# Exploring a nanobody's interface with a viral coil containing protein

The target, a viral coil containing protein: MDNITATLRNWYPVQCTNKEMVIYGACYGDIHERFPDGEIIHTSGVKNRPLKEGDVIKTRNSKYLLGKKAD

The starting binder, a 122-residue nanobody (VHH): QVQLVESGGGLVQAGGSLRLSCAASGSFLAILETGWYRQAPGKQRELVAVIYANGRTYYADSVEGRSTISSDNAKNTVYLQLSSLKPEDTAVYYCNARVAPSLSSERVGDYWGQGTQVTVSS

Backbone model:
Amino acid sequence: MDNITATLRNWYPVQCTNKEMVIYGACYGDIHERFPDGEIIHTSGVKNRPLKEGDVIKTRNSKYLLGKKAD
Amino acid sequence: QVQLVESGGGLVQAGGSLRLSCAASGSFLAILETGWYRQAPGKQRELVAVIYANGRTYYADSVEGRSTISSDNAKNTVYLQLSSLKPEDTAVYYCNARVAPSLSSERVGDYWGQGTQVTVSS
Repeated sequence: MDNITATLRNWYPVQCTNKEMVIYGACYGDIHERFPDGEIIHTSGVKNRPLKEGDVIKTRNSKYLLGKKAD
Repeated sequence: QVQLVESGGGLVQAGGSLRLSCAASGSFLAILETGWYRQAPGKQRELVAVIYANGRTYYADSVEGRSTISSDNAKNTVYLQLSSLKPEDTAVYYCNARVAPSLSSERVGDYWGQGTQVTVSS
């Protein structure tokens, strides 16, 4: 929690052409100020697995807290 | 590098229907969403419909109930079916795709097609 890079809201996973997925969503509270709040981003590739609100996802360069999943 | 090519525009009588196509080609990790926009002469470009990679769709109020957006993932092609066409639907229709590029970057790649003209005669 204390080392979270940002929160993703209204997110969902998208299957890539390899065995990975990316998470697409709105980025909030980016401690590195790479993106303004609400900016729509995708993560780098992560291993396919079930995801839910409250999960912390470690990506290539960041850790994202998952907020509410997209409907 | 992603290329988007729209097709299916043309002249149609009011009350008629058209199917617009947006074919994506090039190099990308994933297509995250595809949207249709339109711009009539002297007006601002407006959103028409969006389809997201999770299958969710969104329609602008002006076309809700008269349009269907769908995708054929095998062909990397998104369709916009327009029905009950009105003269005010006359515009250039643009395809937009937001993608995860093949390189590791968290910025969304944003690409536009050249547009296809739809003209609805009264």

The site is a patch of strands bordered by loops. The binder's CDR1 and CDR2 loops lie over target Tyr12, Val14, Cys16 and Tyr24, while CDR3 follows the strand carrying target Ile41 and His42 and reaches Arg34, Arg60 and Tyr64. Residues are numbered sequentially along each chain, not by an antibody scheme.

All structures here are computed, so every effect on binding is a prediction rather than a measurement. Each variant adds one mutation to the baseline, the best design so far, and is compared with it.

## 1. What does A100V do in CDR3?

Prediction: A100V makes predicted binding much stronger. Alanine touches only target His42, whereas valine also reaches Cys16, so its two extra methyl groups probably fill space between them.

Other contacts shift too. Binder Leu29, Arg56 and Leu103 meet target Asn18, Asp71 and Glu20, respectively, while binder Leu32 and Pro101 leave target His42 and binder Ser104 stops resting against target Arg60. A100V joins the baseline.

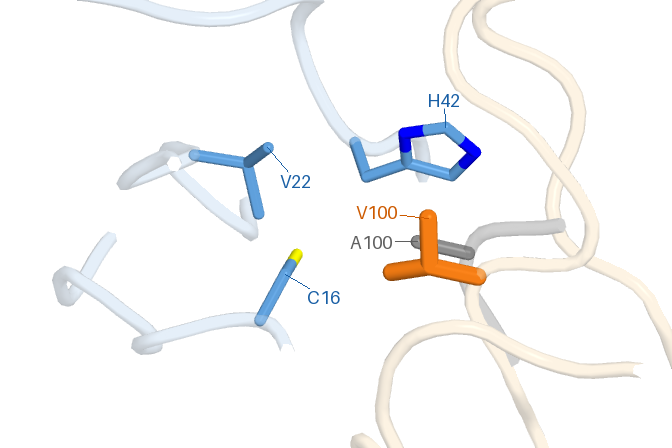
A100V, with the old side chain in gray, the new one in orange, and target Cys16, Val22 and His42 in blue. Throughout, dashed lines are the polar contacts of just the one model drawn; the text follows the consensus of the predictions, so the two can differ.

## 2. How does L103V fare in CDR3?

Prediction: L103V underperforms in silico. Leucine lies against target Glu20, but the shorter valine finds no lasting partner, suggesting that its shape suits the spot less well. A new hydrogen bond from binder Arg98 to target Tyr24 does not compensate, and Leu103 stays.

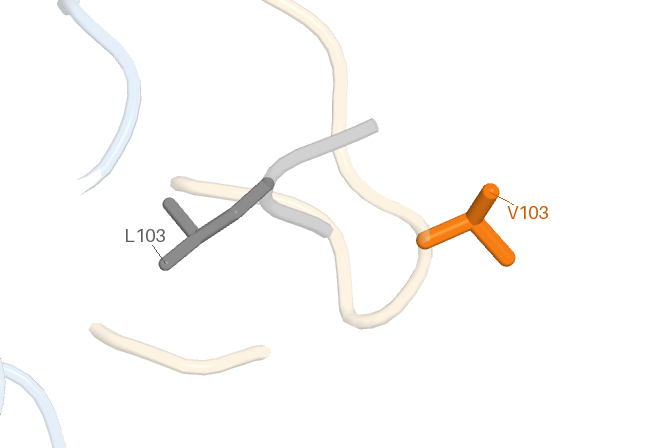
L103V, with the old binder laid onto the new pose and no target residue near enough to draw.

## 3. What happens when E106Q removes a charge from CDR3?

Prediction: E106Q is predicted to diminish binding. Glutamate forms a salt bridge with target Arg34, which becomes a hydrogen bond with neutral glutamine. The new residue still bonds to target Tyr64 and the His42 backbone, but trades Thr43 and Ser44 for Ile41.

Binder Arg107 gains a salt bridge to target Glu39, while binder Val100 loses target Cys16. The missing charge pair with Arg34 is a likely cost, and the baseline keeps Glu106.

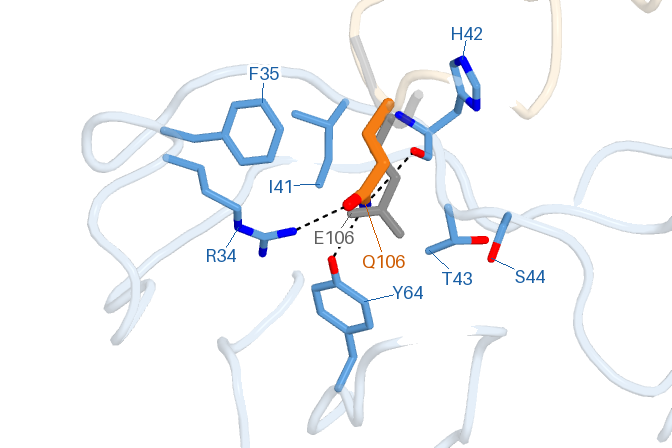
E106Q among target Arg34, Phe35, Ile41, His42, Thr43, Ser44 and Tyr64.

## 4. What does A30D change in CDR1?

Prediction: With A30D, predicted binding is much weaker. The baseline's alanine sits against target Cys16, whereas aspartate touches Val14 instead. Next door, binder Leu29 loses its backbone hydrogen bond with target Thr17 and its contact with Asn18, and farther away binder Glu106 leaves target Phe35.

A carboxylate held close to a nonpolar surface may be costly to strip of water, outweighing the packing gained elsewhere. Ala30 stays.

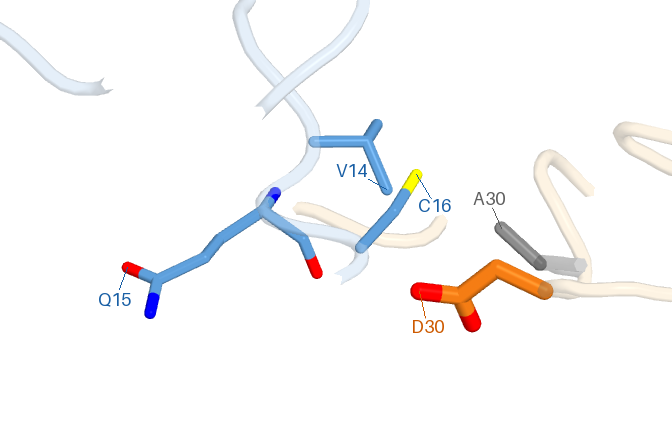
A30D beside target Val14, Gln15 and Cys16.

## 5. How does A30E compare?

Prediction: A30E leaves predicted binding essentially unchanged. Glutamate also moves from target Cys16 to Val14, and binder Leu29 loses target Cys16, Thr17 and Asn18. Meanwhile, binder Arg98 gains hydrogen bonds to target Tyr24 and the Ile40 backbone.

Negative charge alone therefore cannot explain the aspartate result. The longer glutamate may let its charge reach water, or the new bonds may offset the losses. The baseline retains alanine.

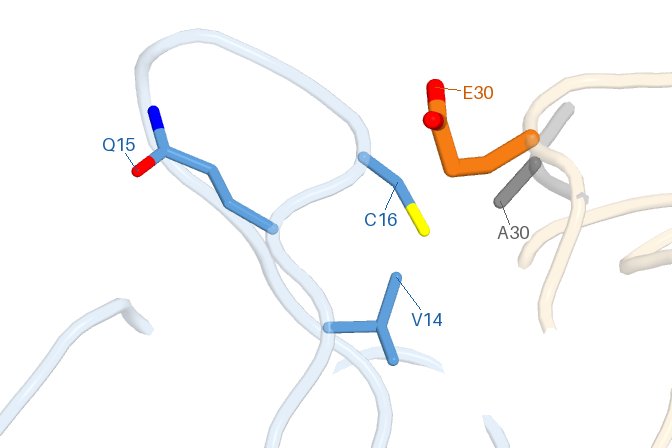
A30E beside target Val14, Gln15 and Cys16.

## 6. What is the effect of V108P in CDR3?

Prediction: V108P is predicted to stabilize the complex. Valine contacts target Tyr24 and Ile41, while proline rests on Ile41 and His42. Its ring restricts the backbone and may hold CDR3 in a shape that suits this strand.

Binder Leu32 regains target His42, and binder Arg98 bonds to target Tyr24 and the Ile40 backbone, although binder Leu29 and Ala30 give up some contacts along target Cys16 to Asn18. V108P is carried forward with A100V.

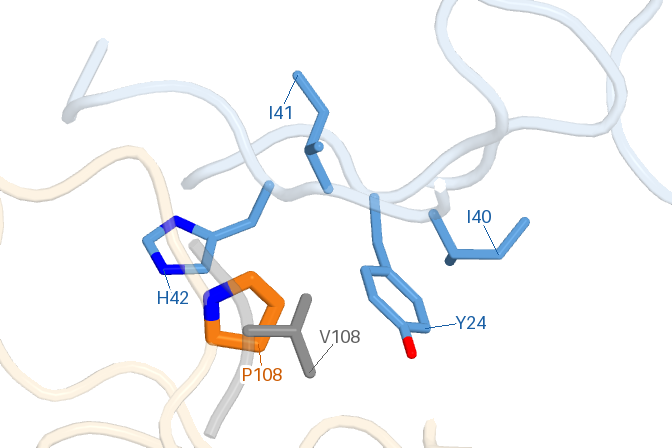
V108P with target Tyr24, Ile40, Ile41 and His42.

## 7. What follows when P108Q makes that position polar?

Prediction: P108Q reduces predicted binding. Proline's packing against target Ile41 and His42 gives way to hydrogen bonds with His42 and the Ile40 backbone, and binder Arg98 loses its own bond to that backbone. These polar contacts seem a poor exchange for the ring's fit and rigidity, so Pro108 remains.

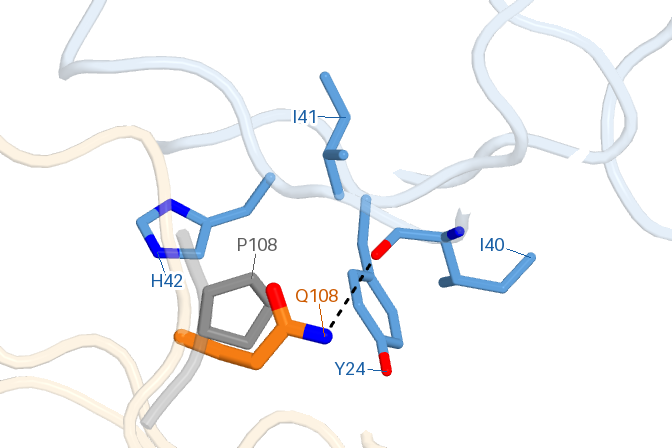
P108Q with target Tyr24, Ile40, Ile41 and His42.

## 8. How does L103Q affect the complex?

Prediction: L103Q is predicted to destabilize the complex. In the current baseline, leucine nestles against target Cys16, Glu20 and Gly45, and its backbone forms hydrogen bonds with Gly45 and Arg60. Glutamine holds none of these, perhaps because its amide prefers water.

Binder Val100 also loses target Cys16, and binder Glu106 loses target Ser44. Renewed CDR1 contacts along target Cys16 to Asn18 do not make up the difference, and the mutation is dropped.

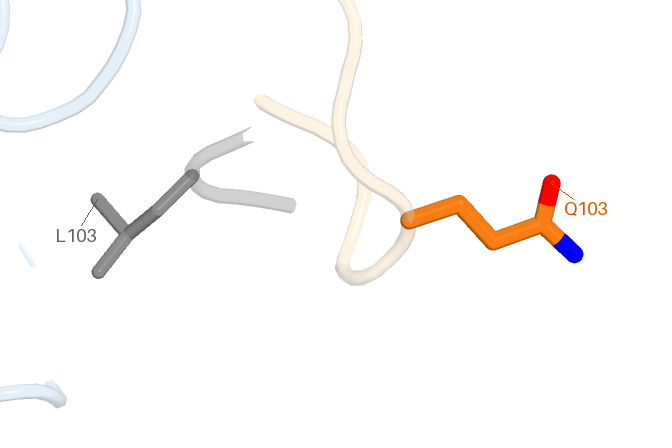
L103Q, with the old binder overlaid on the new pose and no target residue close enough to show.

## 9. What does L103F do with an aromatic ring there?

Prediction: Predicted binding is weaker with L103F. Phenylalanine loses leucine's hold on target Cys16, Glu20, Gly45 and Arg60, and the surrounding contacts shift just as they do with glutamine. Being hydrophobic is apparently not enough here, which points to shape. Leu103 stays.

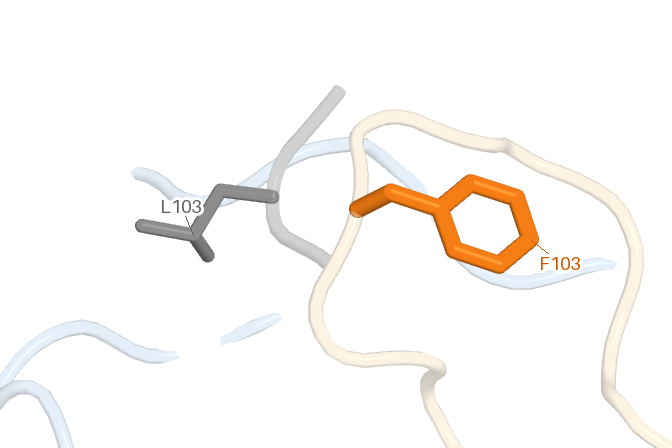
L103F, with the old binder laid onto the new pose and no target residue within drawing range.

## 10. How does L32F play out in CDR1?

Prediction: L32F underperforms in silico by a wide margin. Leucine fits among target Val14, Tyr24 and His42, with its backbone bonded to Tyr12. The variant cannot be placed reliably on the target, so its contacts are unknown. The ring may simply be too bulky for this space, and Leu32 is kept.

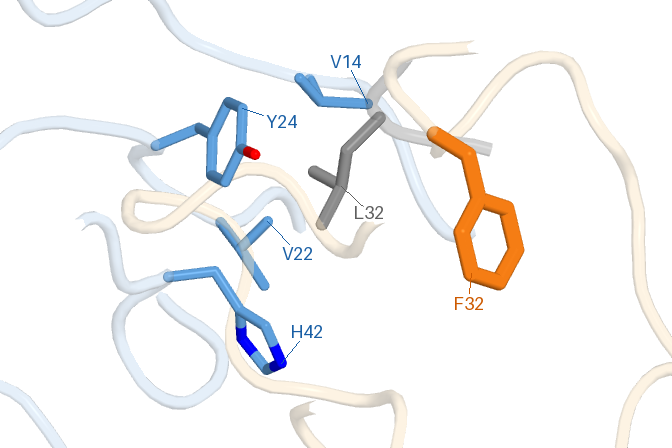
L32F laid onto the earlier design's pose, with target Val14, Val22, Tyr24 and His42.

## 11. What comes of the small amide in L103N?

Prediction: L103N is predicted to diminish binding. Asparagine branches at the same point as leucine, but it is polar and keeps no stable contact with target Cys16, Glu20, Gly45 or Arg60. Binder Glu106 loses target Ser44, while binder Leu29, Ala30 and Pro101 gain contacts. Nonpolar character seems to matter alongside shape, and the baseline stands.

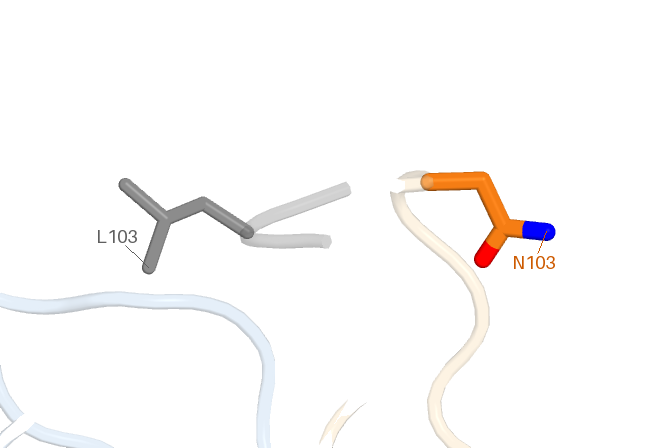
L103N, with the old binder superimposed on the new pose and no target residue near enough to draw.

## 12. What does R98K do in CDR3?

Prediction: Predicted binding is about the same with R98K. Arginine donates hydrogen bonds to target Tyr24 and the Ile40 backbone, whereas lysine only grazes Tyr24. Those bonds appear dispensable, at least while a flexible, positive side chain remains. With no clear gain, Arg98 stays.

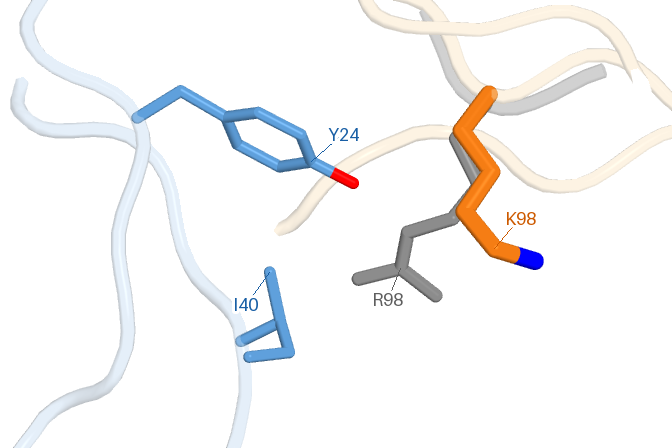
R98K near target Tyr24 and Ile40.

## 13. How does R98Y compare?

Prediction: R98Y sharply reduces predicted binding. Like lysine, tyrosine loses arginine's hydrogen bonds and makes only glancing contact with target Tyr24, so the missing bonds alone do not explain the drop. Here binder Glu33 also stops leaning on target Tyr24. Losing the positive charge or adding a rigid ring may unsettle neighboring binder residues. The mutation is not kept.

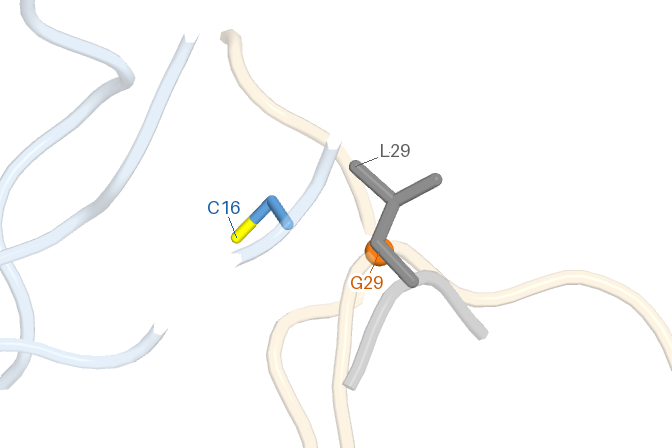
R98Y near target Tyr24 and Ile40.

## 14. What happens when L29G removes a CDR1 side chain?

Prediction: L29G weakens predicted binding. Leucine covers target Cys16, which glycine hardly reaches, and binder Val100 loses its contact with that cysteine too. Lost nonpolar packing and a more flexible loop are both plausible causes. Leu29 remains.

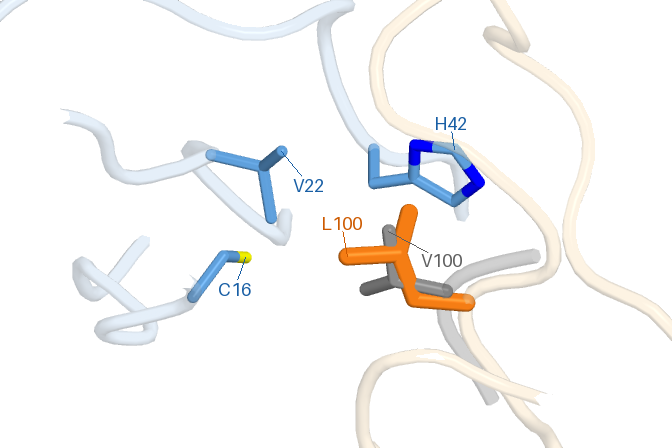
L29G next to target Cys16.

## 15. What does the extra carbon in V100L do?

Prediction: V100L is predicted to destabilize the complex greatly. Leucine touches target Cys16, Val22 and His42, just as valine does in the baseline, so its own contacts do not explain the result. Binder Leu29 does lose target Cys16, hinting that the larger side chain crowds the area. Val100 stays.

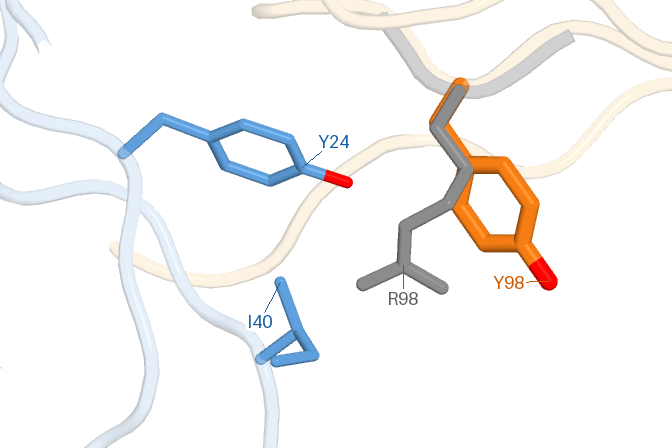
V100L against target Cys16, Val22 and His42.

## 16. How does P108S fare?

Prediction: Predicted binding is far weaker with P108S. Serine offers a hydrogen bond to target His42 in place of proline's packing against Ile41 and His42. Binder Leu32 loses its backbone bond to target Tyr12, and binder Glu33 and Val100 lose packing with target Tyr24 and Cys16, respectively.

Despite some gains at binder Leu29, Ala30 and Arg98, a looser CDR3 may be shifting how the whole nanobody sits. The baseline keeps proline.

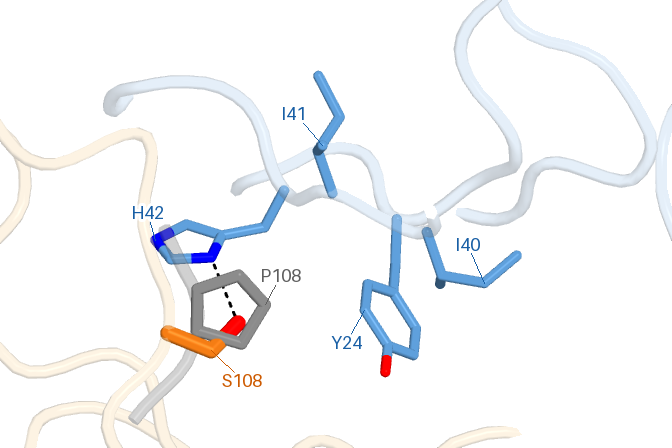
P108S with target Tyr24, Ile40, Ile41 and His42.

## 17. What is the effect of the large ring in L103W?

Prediction: L103W underperforms the baseline in silico. Tryptophan forms no persistent contact where leucine engages target Cys16, Glu20, Gly45 and Arg60. The rest of the interface changes as it does with phenylalanine, again suggesting that extra nonpolar surface cannot replace leucine's fit. Leu103 is retained.

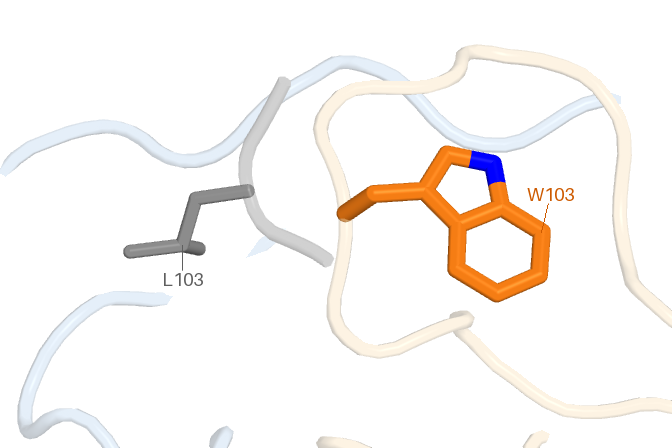
L103W, with the old binder overlaid on the new pose and no target residue close enough to draw.

## 18. What does L32Y do in CDR1?

Prediction: L32Y is predicted to diminish binding severely. Leucine lies against target Val14, Tyr24 and His42 and bonds through its backbone to Tyr12, but the tyrosine variant yields no trustworthy arrangement to compare. The parallel with phenylalanine suggests that aromatic bulk is the problem, and Leu32 stays.

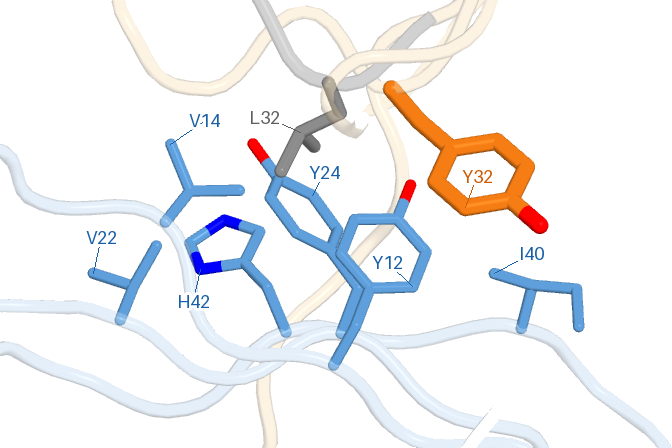
L32Y laid onto the earlier design's pose, with target Tyr12, Val14, Val22, Tyr24, Ile40 and His42.

## Which design comes out best?

The best design is A100V+V108P. Its predicted binding is much stronger than that of the starting nanobody, and its interface is modeled with confidence.

Its sequence: QVQLVESGGGLVQAGGSLRLSCAASGSFLAILETGWYRQAPGKQRELVAVIYANGRTYYADSVEGRSTISSDNAKNTVYLQLSSLKPEDTAVYYCNARVVPSLSSERPGDYWGQGTQVTVSS

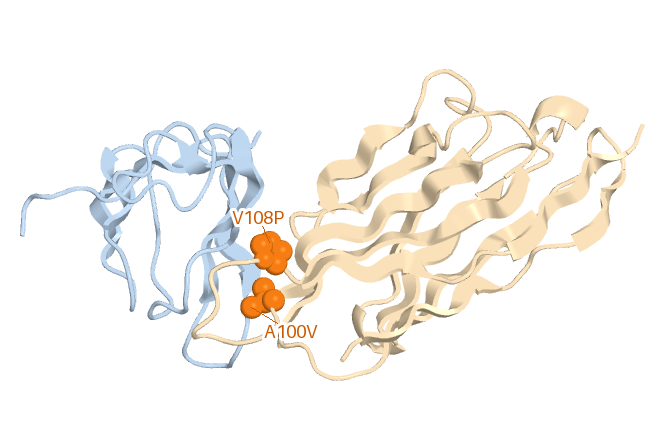
The whole final complex, with the target in pale blue, the binder in pale orange and the side chains that differ from the start as orange spheres.

## What does this target want from a binder?

The predictions favor closely sized nonpolar side chains around target Cys16 and His42. Binder position 100 does best with valine, far ahead of both alanine and leucine. At 108, proline against target Ile41 and His42 is preferred to valine, glutamine and especially serine. Leucine is favored at binder position 29 over target Cys16, at 32 among target Val14, Tyr24 and His42, and at 103 beside target Glu20 and Gly45.

Among the binder's charged positions, the predictions favor glutamate at 106, opposite target Arg34, and accept either arginine or lysine at 98. Position 30 tolerates alanine or glutamate.

They argue against aromatic rings at binder positions 32 and 103, tyrosine at 98, valine or amides at 103, aspartate at 30 and glycine at 29. At the nonpolar positions tested, fit appears to count for more in predicted binding than added bulk or new hydrogen bonds.